Biochemist: The target is an NAD(P)-binding protein from Agaricomycetes, with this sequence: MSSSRVWLITGSSSGFGRETVVQALESGDKVVATLRKPAVLDDLAKKYPADRLRVIKLDVTKLADIDAAFMQAKAAFGRVDIVFNNAGYVAVGESEAMPDDVARQQFEVNFWGAVHVSQRAVRFFREENKPQGGLLLQNSSASGLTGVPV

The starting design is a 68-residue minibinder: MSTITVTAYDPRDGEDGPRVRIAELVTEYDPDDPDASADSAVVTVDDDMTVRIRMGNGSVTSANLDED

Modelled complex:
Amino acid sequence: MSSSRVWLITGSSSGFGRETVVQALESGDKVVATLRKPAVLDDLAKKYPADRLRVIKLDVTKLADIDAAFMQAKAAFGRVDIVFNNAGYVAVGESEAMPDDVARQQFEVNFWGAVHVSQRAVRFFREENKPQGGLLLQNSSASGLTGVPV
Amino acid sequence: MSTITVTAYDPRDGEDGPRVRIAELVTEYDPDDPDASADSAVVTVDDDMTVRIRMGNGSVTSANLDED
């Protein structure tokens, strides 16, 4: 059997991100599931041992959090094979309750957060993985990002 | 009409410097179908570097990143 792969997934609290965490674990892969509020995944953390799943707080607007997540992934699993860059800032407020400047700031934060995760992932693939390499999956619908920032 | 877009990027180095392999997977979905919403979507990667988006209703969009 080919060796299990290591995923790092941002935006793991619900939806696309959470479902991908579950599927990767069910397929025999190892997952570093990252999100702003780790307690949301306590059910998965009870179900899988630490050599299969690490749940890590990650605010993608903080470079230190991004670096720490990748360092912890390396310490736990030795490499990261697949990064699913899925985090987006979800604005709650559908009508007149959300001022334009708040909406614009949320977009800028989500865009730059996605850029920084992608940059760190590419650097990790080239500099930390042995052998080098890896796959970056970008949820372009959530961030508005249509290419890979390198 | 609503879409889910995933861009897959493989930043392998080549003989002439960095090479980038990119595939864009676009999946249309019906927001009135809870089994075909963005919340039902999963991305998978096969051993042959085929990337797939699978929806709760079973529809699949895929691309393979090992082709030149």

How does it sit on the target?

Structural biologist: All the structures and outcomes here are computed predictions, untested by experiment. The binder's first strand pairs with a target strand, with backbone hydrogen bonds from its Thr5, Thr7 and Tyr9 to the target's Ser140, Gln138 and Leu136. Its Ile4 and Val6 rest against the target's Phe16. On the binder's third strand, Val43 and Val45 cover a hydrophobic surface that includes the target's Trp7, Ile82, Phe84, Leu135 and Leu137.

Biochemist: What does I4Y/V45D do to the binder?

Structural biologist: It is predicted to bind far worse, and no reliable pose emerges. Ile4 lay against the target's Phe16, and Val45 against its Trp7, Ile82 and Leu135. Burying a charged aspartate there is probably costly, though the bulkier tyrosine may share the blame.

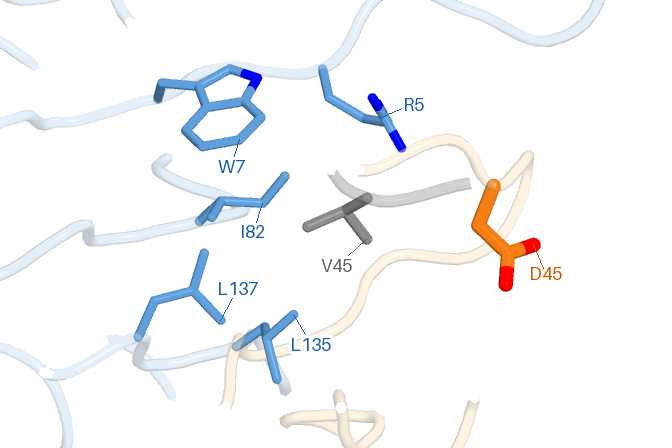
V45D laid onto the earlier pose near the target's Trp7, Ile82 and Leu135, with the old side chain gray, the new one orange and target residues blue. Dashes in these pictures mark polar contacts in a single prediction; the text counts only contacts that most of the models share.

Biochemist: And D10N/V43N?

Structural biologist: The predicted effect is strongly negative, again without a dependable pose. Asp10 only grazed the target, whereas Val43 nestled among its Phe16, Thr20, Phe84 and Leu137. I suspect a polar amide suits that greasy site poorly, but the pair doesn't isolate it.

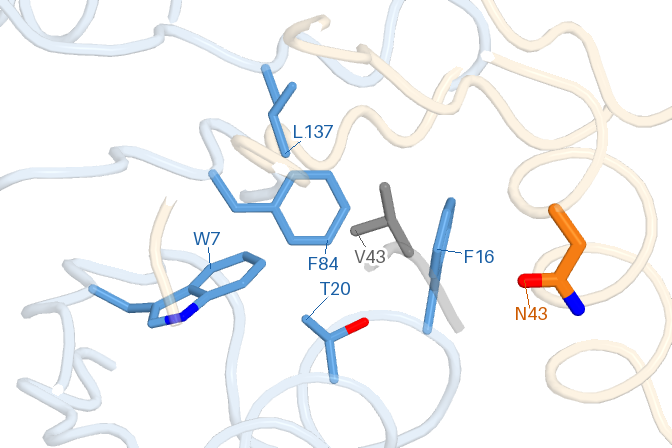
V43N laid onto the earlier pose, with the target's Phe16, Thr20, Phe84 and Leu137.

Biochemist: What about D13Y/E24H?

Structural biologist: This variant is predicted to bind better and becomes the current lead. Asp13 merely brushed the target's Arg126 and Gln132, while Tyr13 lies against both, plus Phe125 and Gly133. The broad ring plausibly covers surface that aspartate couldn't reach. Position 24 has no lasting contact either way, although its contribution can't be excluded.

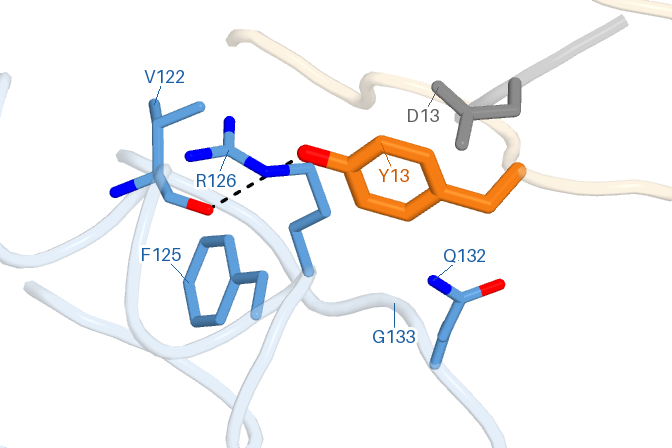
D13Y beside the target's Phe125, Arg126, Gln132 and Gly133.

Biochemist: How does Y9W/L65I compare with that lead?

Structural biologist: It is predicted to bind worse. Tyr9 touched the target's Val122 and paired with its Leu136, but tryptophan keeps no stable contact. The binder moves, losing its backbone bonds to the target's Ser140 and Gln138. Ile65 meets the target's Leu135 as leucine did, so the larger ring is the likelier problem.

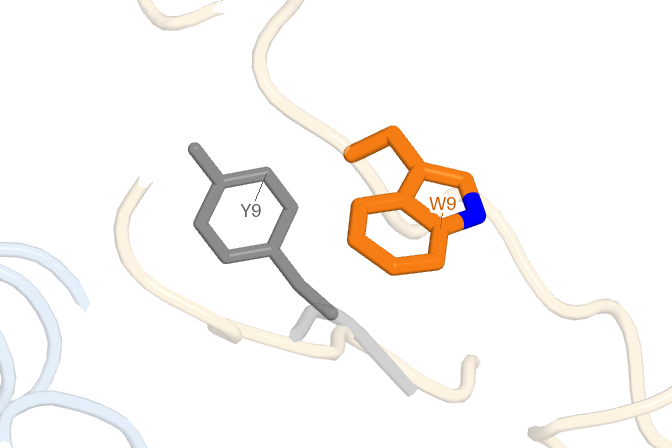
Y9W with the earlier binder laid onto the new pose, and no target residue near enough to draw.

Biochemist: And Y9R/D46L?

Structural biologist: The predicted effect is negative. Arg9 loses the tyrosine's contacts, and position 46 skims the target's Arg5 before and after. The binder settles into another pose, in which its Arg19 and Arg21 make backbone bonds to the target's Gly134 and its Val20 meets Phe125. Tyrosine's particular size and shape may help hold the first strand in place.

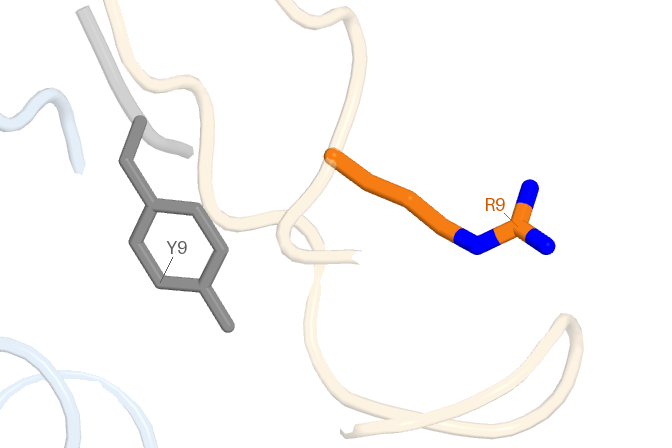
Y9R with the earlier binder laid onto the new pose, and no target residue in range.

Biochemist: What happens with D10L?

Structural biologist: It is predicted to bind better, and takes over as the current lead. Aspartate hardly reached the target's Gly134 and Leu135, whereas leucine packs against Leu135. The binder's Thr7 gains a hydrogen bond to the target's Ser140, while its Tyr9 lets go of Val122 and its Leu65 of Leu135. Removing a carboxylate from beside a hydrophobic residue may matter as much as the new packing.

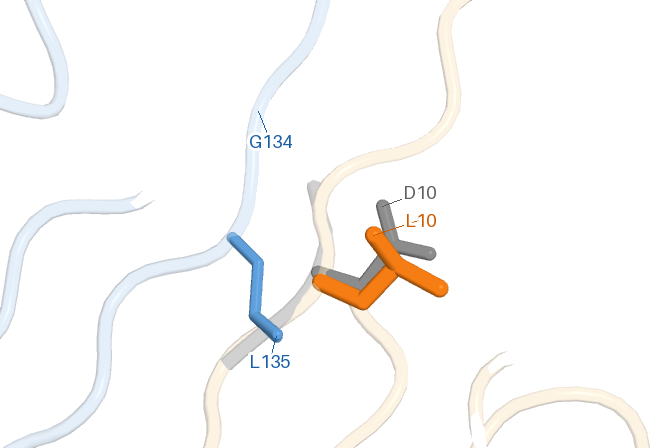
D10L next to the target's Gly134 and Leu135.

Biochemist: How does T5Y/A8Y fare?

Structural biologist: It is predicted to bind much worse. Thr5 made backbone bonds to the target's Ser140 and Ser141, and Ala8 sat lightly over its Leu135 to Leu137. Neither tyrosine holds a contact, and the pose changes. One or both rings may be too large for the paired strand.

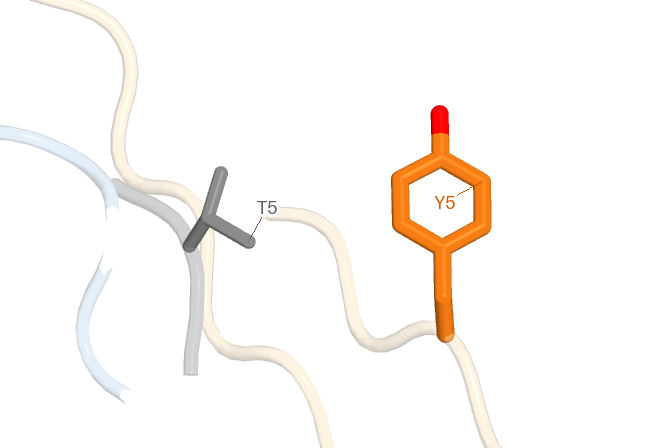
T5Y with the earlier binder laid onto the new pose, and no target residue close enough to show.

Biochemist: What about T5R/L10R?

Structural biologist: The predicted effect is positive, making this the current lead. The binder's Arg5 keeps backbone bonds to the target's Ser140 and Ser141, and its Pro11 gains contact with Phe125. Yet Arg10 gives up leucine's packing against the target's Leu135, and Thr7 loses its bond to Ser140. The contacts don't clearly explain the gain, and neither arginine can be credited alone.

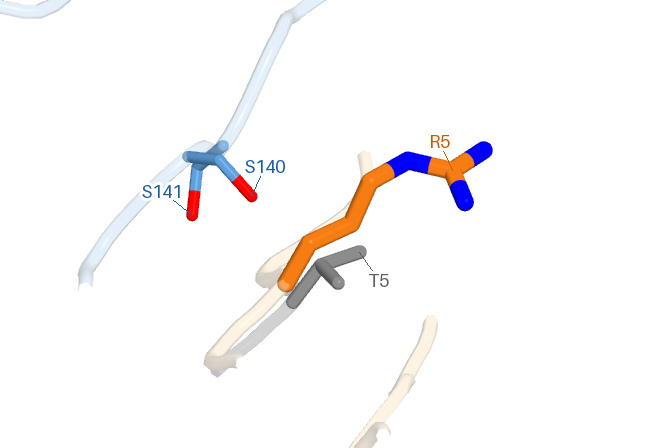
T5R beside the target's Ser140 and Ser141.

Biochemist: And T3V?

Structural biologist: Predicted binding is about the same, so the lead stays. Threonine and valine both just graze the target's Ser141, suggesting that the hydroxyl does little here.

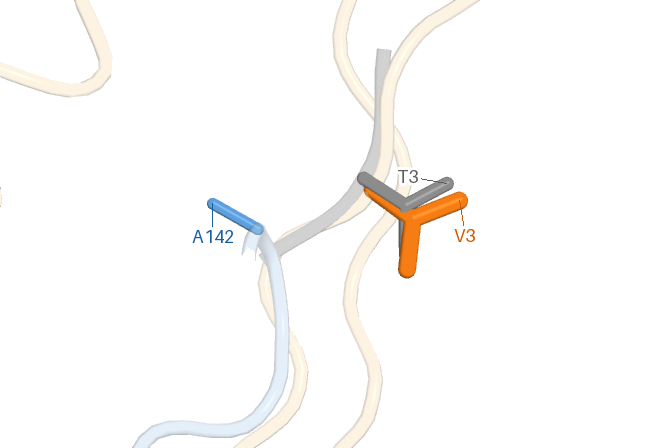
T3V near the target's Ala142.

Biochemist: What does T3I/Y9R do?

Structural biologist: It is predicted to bind far worse. Ile3 loses the faint contact with the target's Ser141, and Arg9 loses both the packing and the backbone bond with its Leu136. The binder again adopts the pose that uses its residues 19 to 21. That echoes the earlier Y9R variant and casts suspicion on position 9.

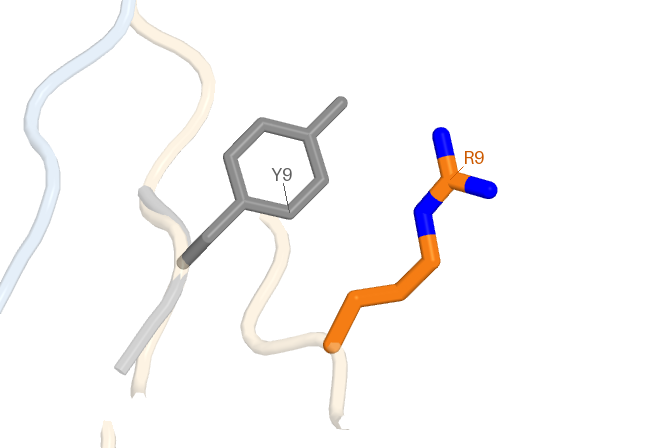
Y9R with the earlier binder laid onto the new pose, and no target residue within drawing range.

Biochemist: How about I4L/V6M?

Structural biologist: The predicted effect is neutral, and neither substitution is kept. Leu4 meets the target's Phe16 as isoleucine did. Met6 retains valine's contacts with the target's Phe16 and Leu137 and also reaches Phe84. These positions seem to accept some other hydrophobic shapes, though the extra reach brings no evident advantage.

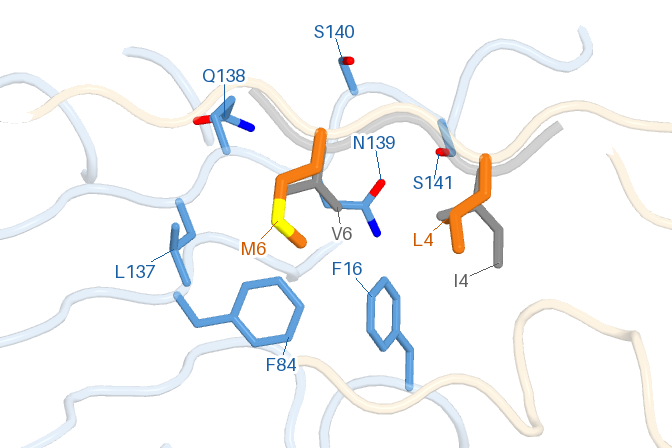
V6M and I4L with the target's Phe16, Phe84 and Leu137 to Ser141.

Biochemist: And P11A/M49L?

Structural biologist: This is predicted to bind about as well as the current lead, which stays. Ala11 gives up proline's packing against the target's Phe125 but makes a backbone bond to its Gly134, probably using the amide hydrogen that proline lacks. Leu49 drops methionine's contact with the target's Leu135. The gains and losses may simply cancel.

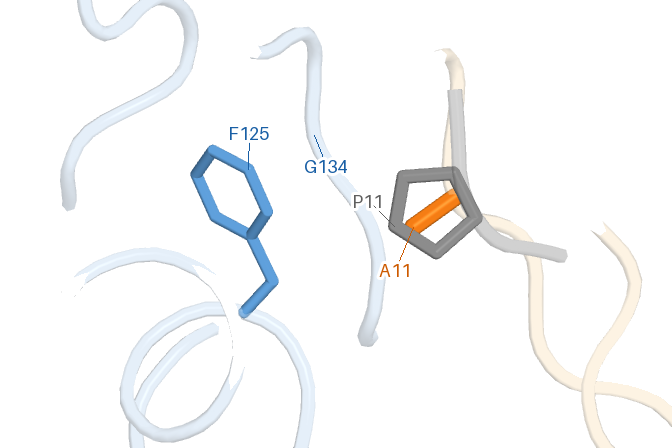
P11A with the target's Phe125 and Gly134.

Biochemist: What comes of V6I/R10S?

Structural biologist: The predicted effect is strongly negative. Val6 lay against the target's Phe16 and Leu137, and Arg10 brushed its Gly134 and Leu135. Neither replacement keeps a contact, and the first strand unpairs as the binder shifts. Since methionine fits at position 6, size alone is an unlikely cause. Isoleucine's longer, rigid branch might fit badly, or the serine might be responsible.

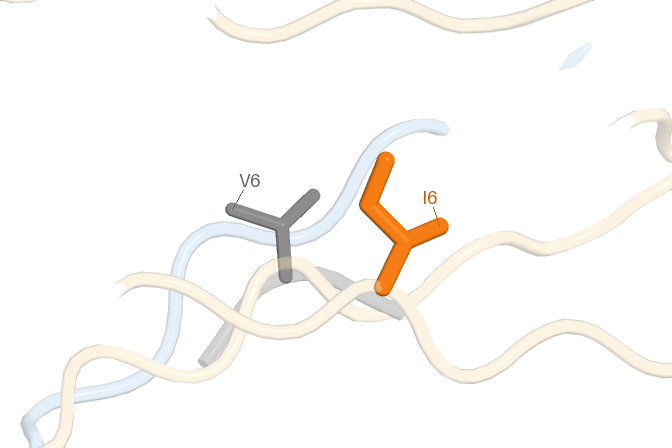
V6I with the earlier binder laid onto the new pose, and no target residue near enough to draw.

Biochemist: And R5T/P11N?

Structural biologist: Predicted binding is essentially unchanged, so the lead stands. Threonine makes the same backbone bonds to the target's Ser140 and Ser141 as arginine, suggesting that the main chain does the work at position 5. Asn11 stays against the target's Phe125 and adds a backbone bond to its Gly134.

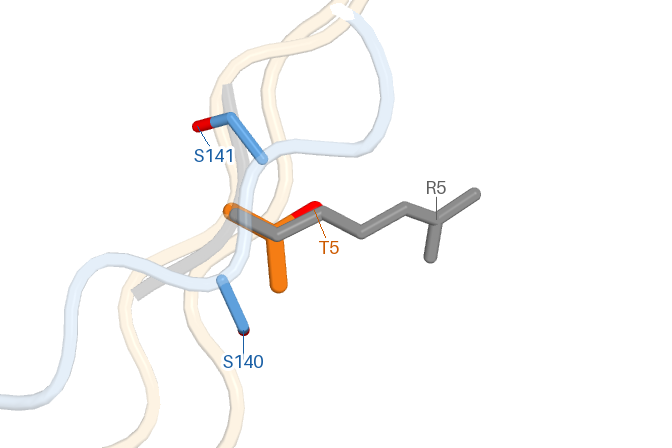
R5T beside the target's Ser140 and Ser141.

Biochemist: What does I4T do?

Structural biologist: It is predicted to bind much worse. Threonine loses isoleucine's contact with the target's Phe16, the binder's Arg5 and Val6 come away too, and the pose changes. This single substitution, set beside the tolerated leucine, suggests that position 4 needs a sizeable aliphatic side chain against that ring.

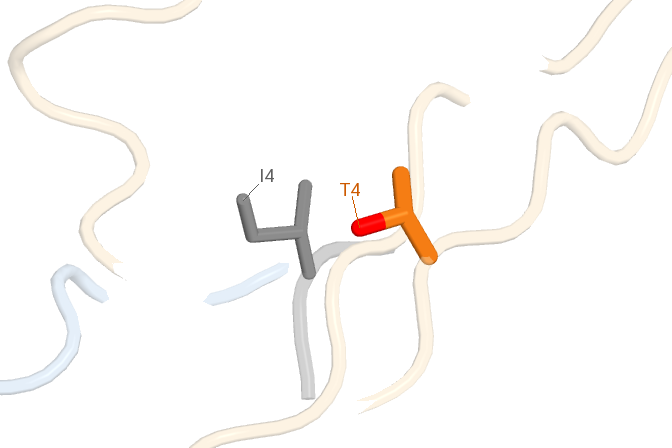
I4T with the earlier binder laid onto the new pose, and no target residue in range.

Biochemist: How does V6I/R10D fare?

Structural biologist: This variant is predicted to bind far worse. Both positions lose their contacts, and the binder moves, releasing the target's Ser140 and Ser141. Isoleucine at position 6 now recurs in poor variants, but aspartate at position 10 was already less favorable than leucine, so either could contribute.

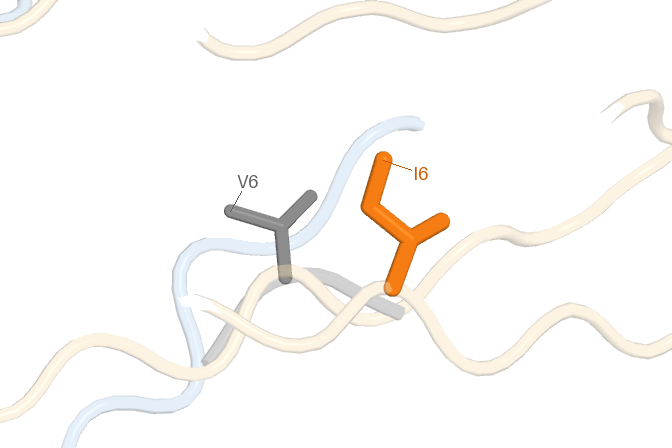
V6I with the earlier binder laid onto the new pose, and no target residue close enough to show.

Biochemist: What about P11A/D39E?

Structural biologist: The predicted effect is negligible, and the lead is retained. Ala11 again trades packing against the target's Phe125 for a backbone bond to its Gly134. In a binder loop, Glu39 touches the target's Gly15 just as aspartate did, so the extra length seems unimportant.

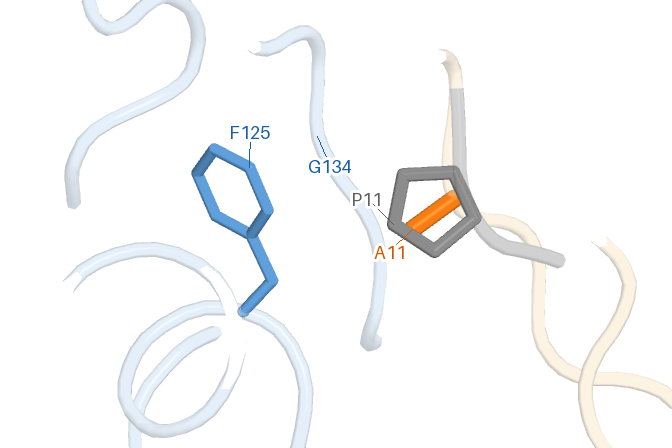
P11A near the target's Phe125 and Gly134.

Biochemist: And P11D/V43T?

Structural biologist: It is predicted to bind much worse. Asp11 leaves the target's Phe125 and only grazes its Gln132. Thr43 keeps valine's contacts with the target's Phe16, Thr20 and Phe84 but loses Leu137. The pose shifts, putting the binder's Arg12 near the target's like-charged Arg126. A hydroxyl in the hydrophobic site could be the cause, as could the new charge at position 11.

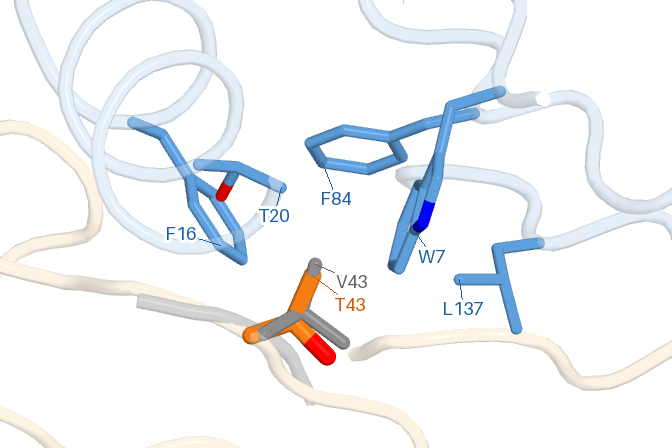
V43T among the target's Trp7, Phe16, Thr20, Phe84 and Leu137.

Biochemist: What happens with R10Y/A38V?

Structural biologist: The predicted effect is strongly negative. Tyr10 loses arginine's light contact with the target's Gly134 and Leu135. Ala38 only brushed the target's Phe16, and Val38 makes a backbone bond to it, but in a shifted pose where the binder's Ile4 and Arg5 lose their hold. Added bulk at either position might displace the strand, though the contacts don't settle which.

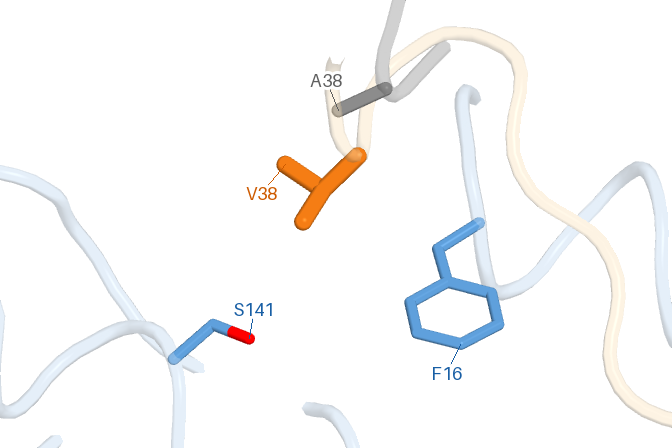
A38V with the target's Phe16 and Ser141.

Biochemist: Which design comes out best overall?

Structural biologist: The T5R/L10R variant, which carries T5R/D10R/D13Y/E24H relative to the start. It is predicted to bind far better than the starting design, with a confidently modelled interface. Its sequence is: MSTIRVTAYRPRYGEDGPRVRIAHLVTEYDPDDPDASADSAVVTVDDDMTVRIRMGNGSVTSANLDED

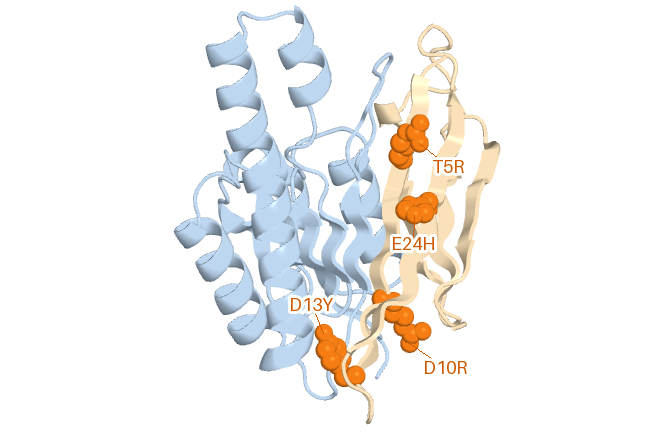
The whole final complex, with the target pale blue, the binder pale orange and the side chains that differ from the start as orange spheres.

Biochemist: So what does this target want from a binder?

Structural biologist: The predictions favor a strand that pairs through binder positions 5, 7 and 9 with the target's Ser140, Gln138 and Leu136, backed by well-fitted hydrophobic side chains. That means isoleucine or leucine at position 4 and valine or methionine at 6, against the target's Phe16, and tyrosine at 9. Valines at 43 and 45 cover the hydrophobic surface running from the target's Phe16 and Phe84 to its Trp7 and Ile82.

At the edge of the site, they favor leucine or arginine over aspartate at binder position 10, and apparently tyrosine at 13, beside the target's Arg126 and Gln132. There is some freedom elsewhere: threonine or arginine at 5, and proline, alanine or asparagine at 11.

The clearest thing to avoid is threonine at position 4. The predictions also disfavor polar residues at 43 and 45, tryptophan or arginine at 9, isoleucine at 6, and added aromatic bulk at 4, 5, 8 or 10, though those warnings all rest on paired substitutions. Above all, they favor keeping the first strand in register, since new contacts in a displaced pose never make up for losing it.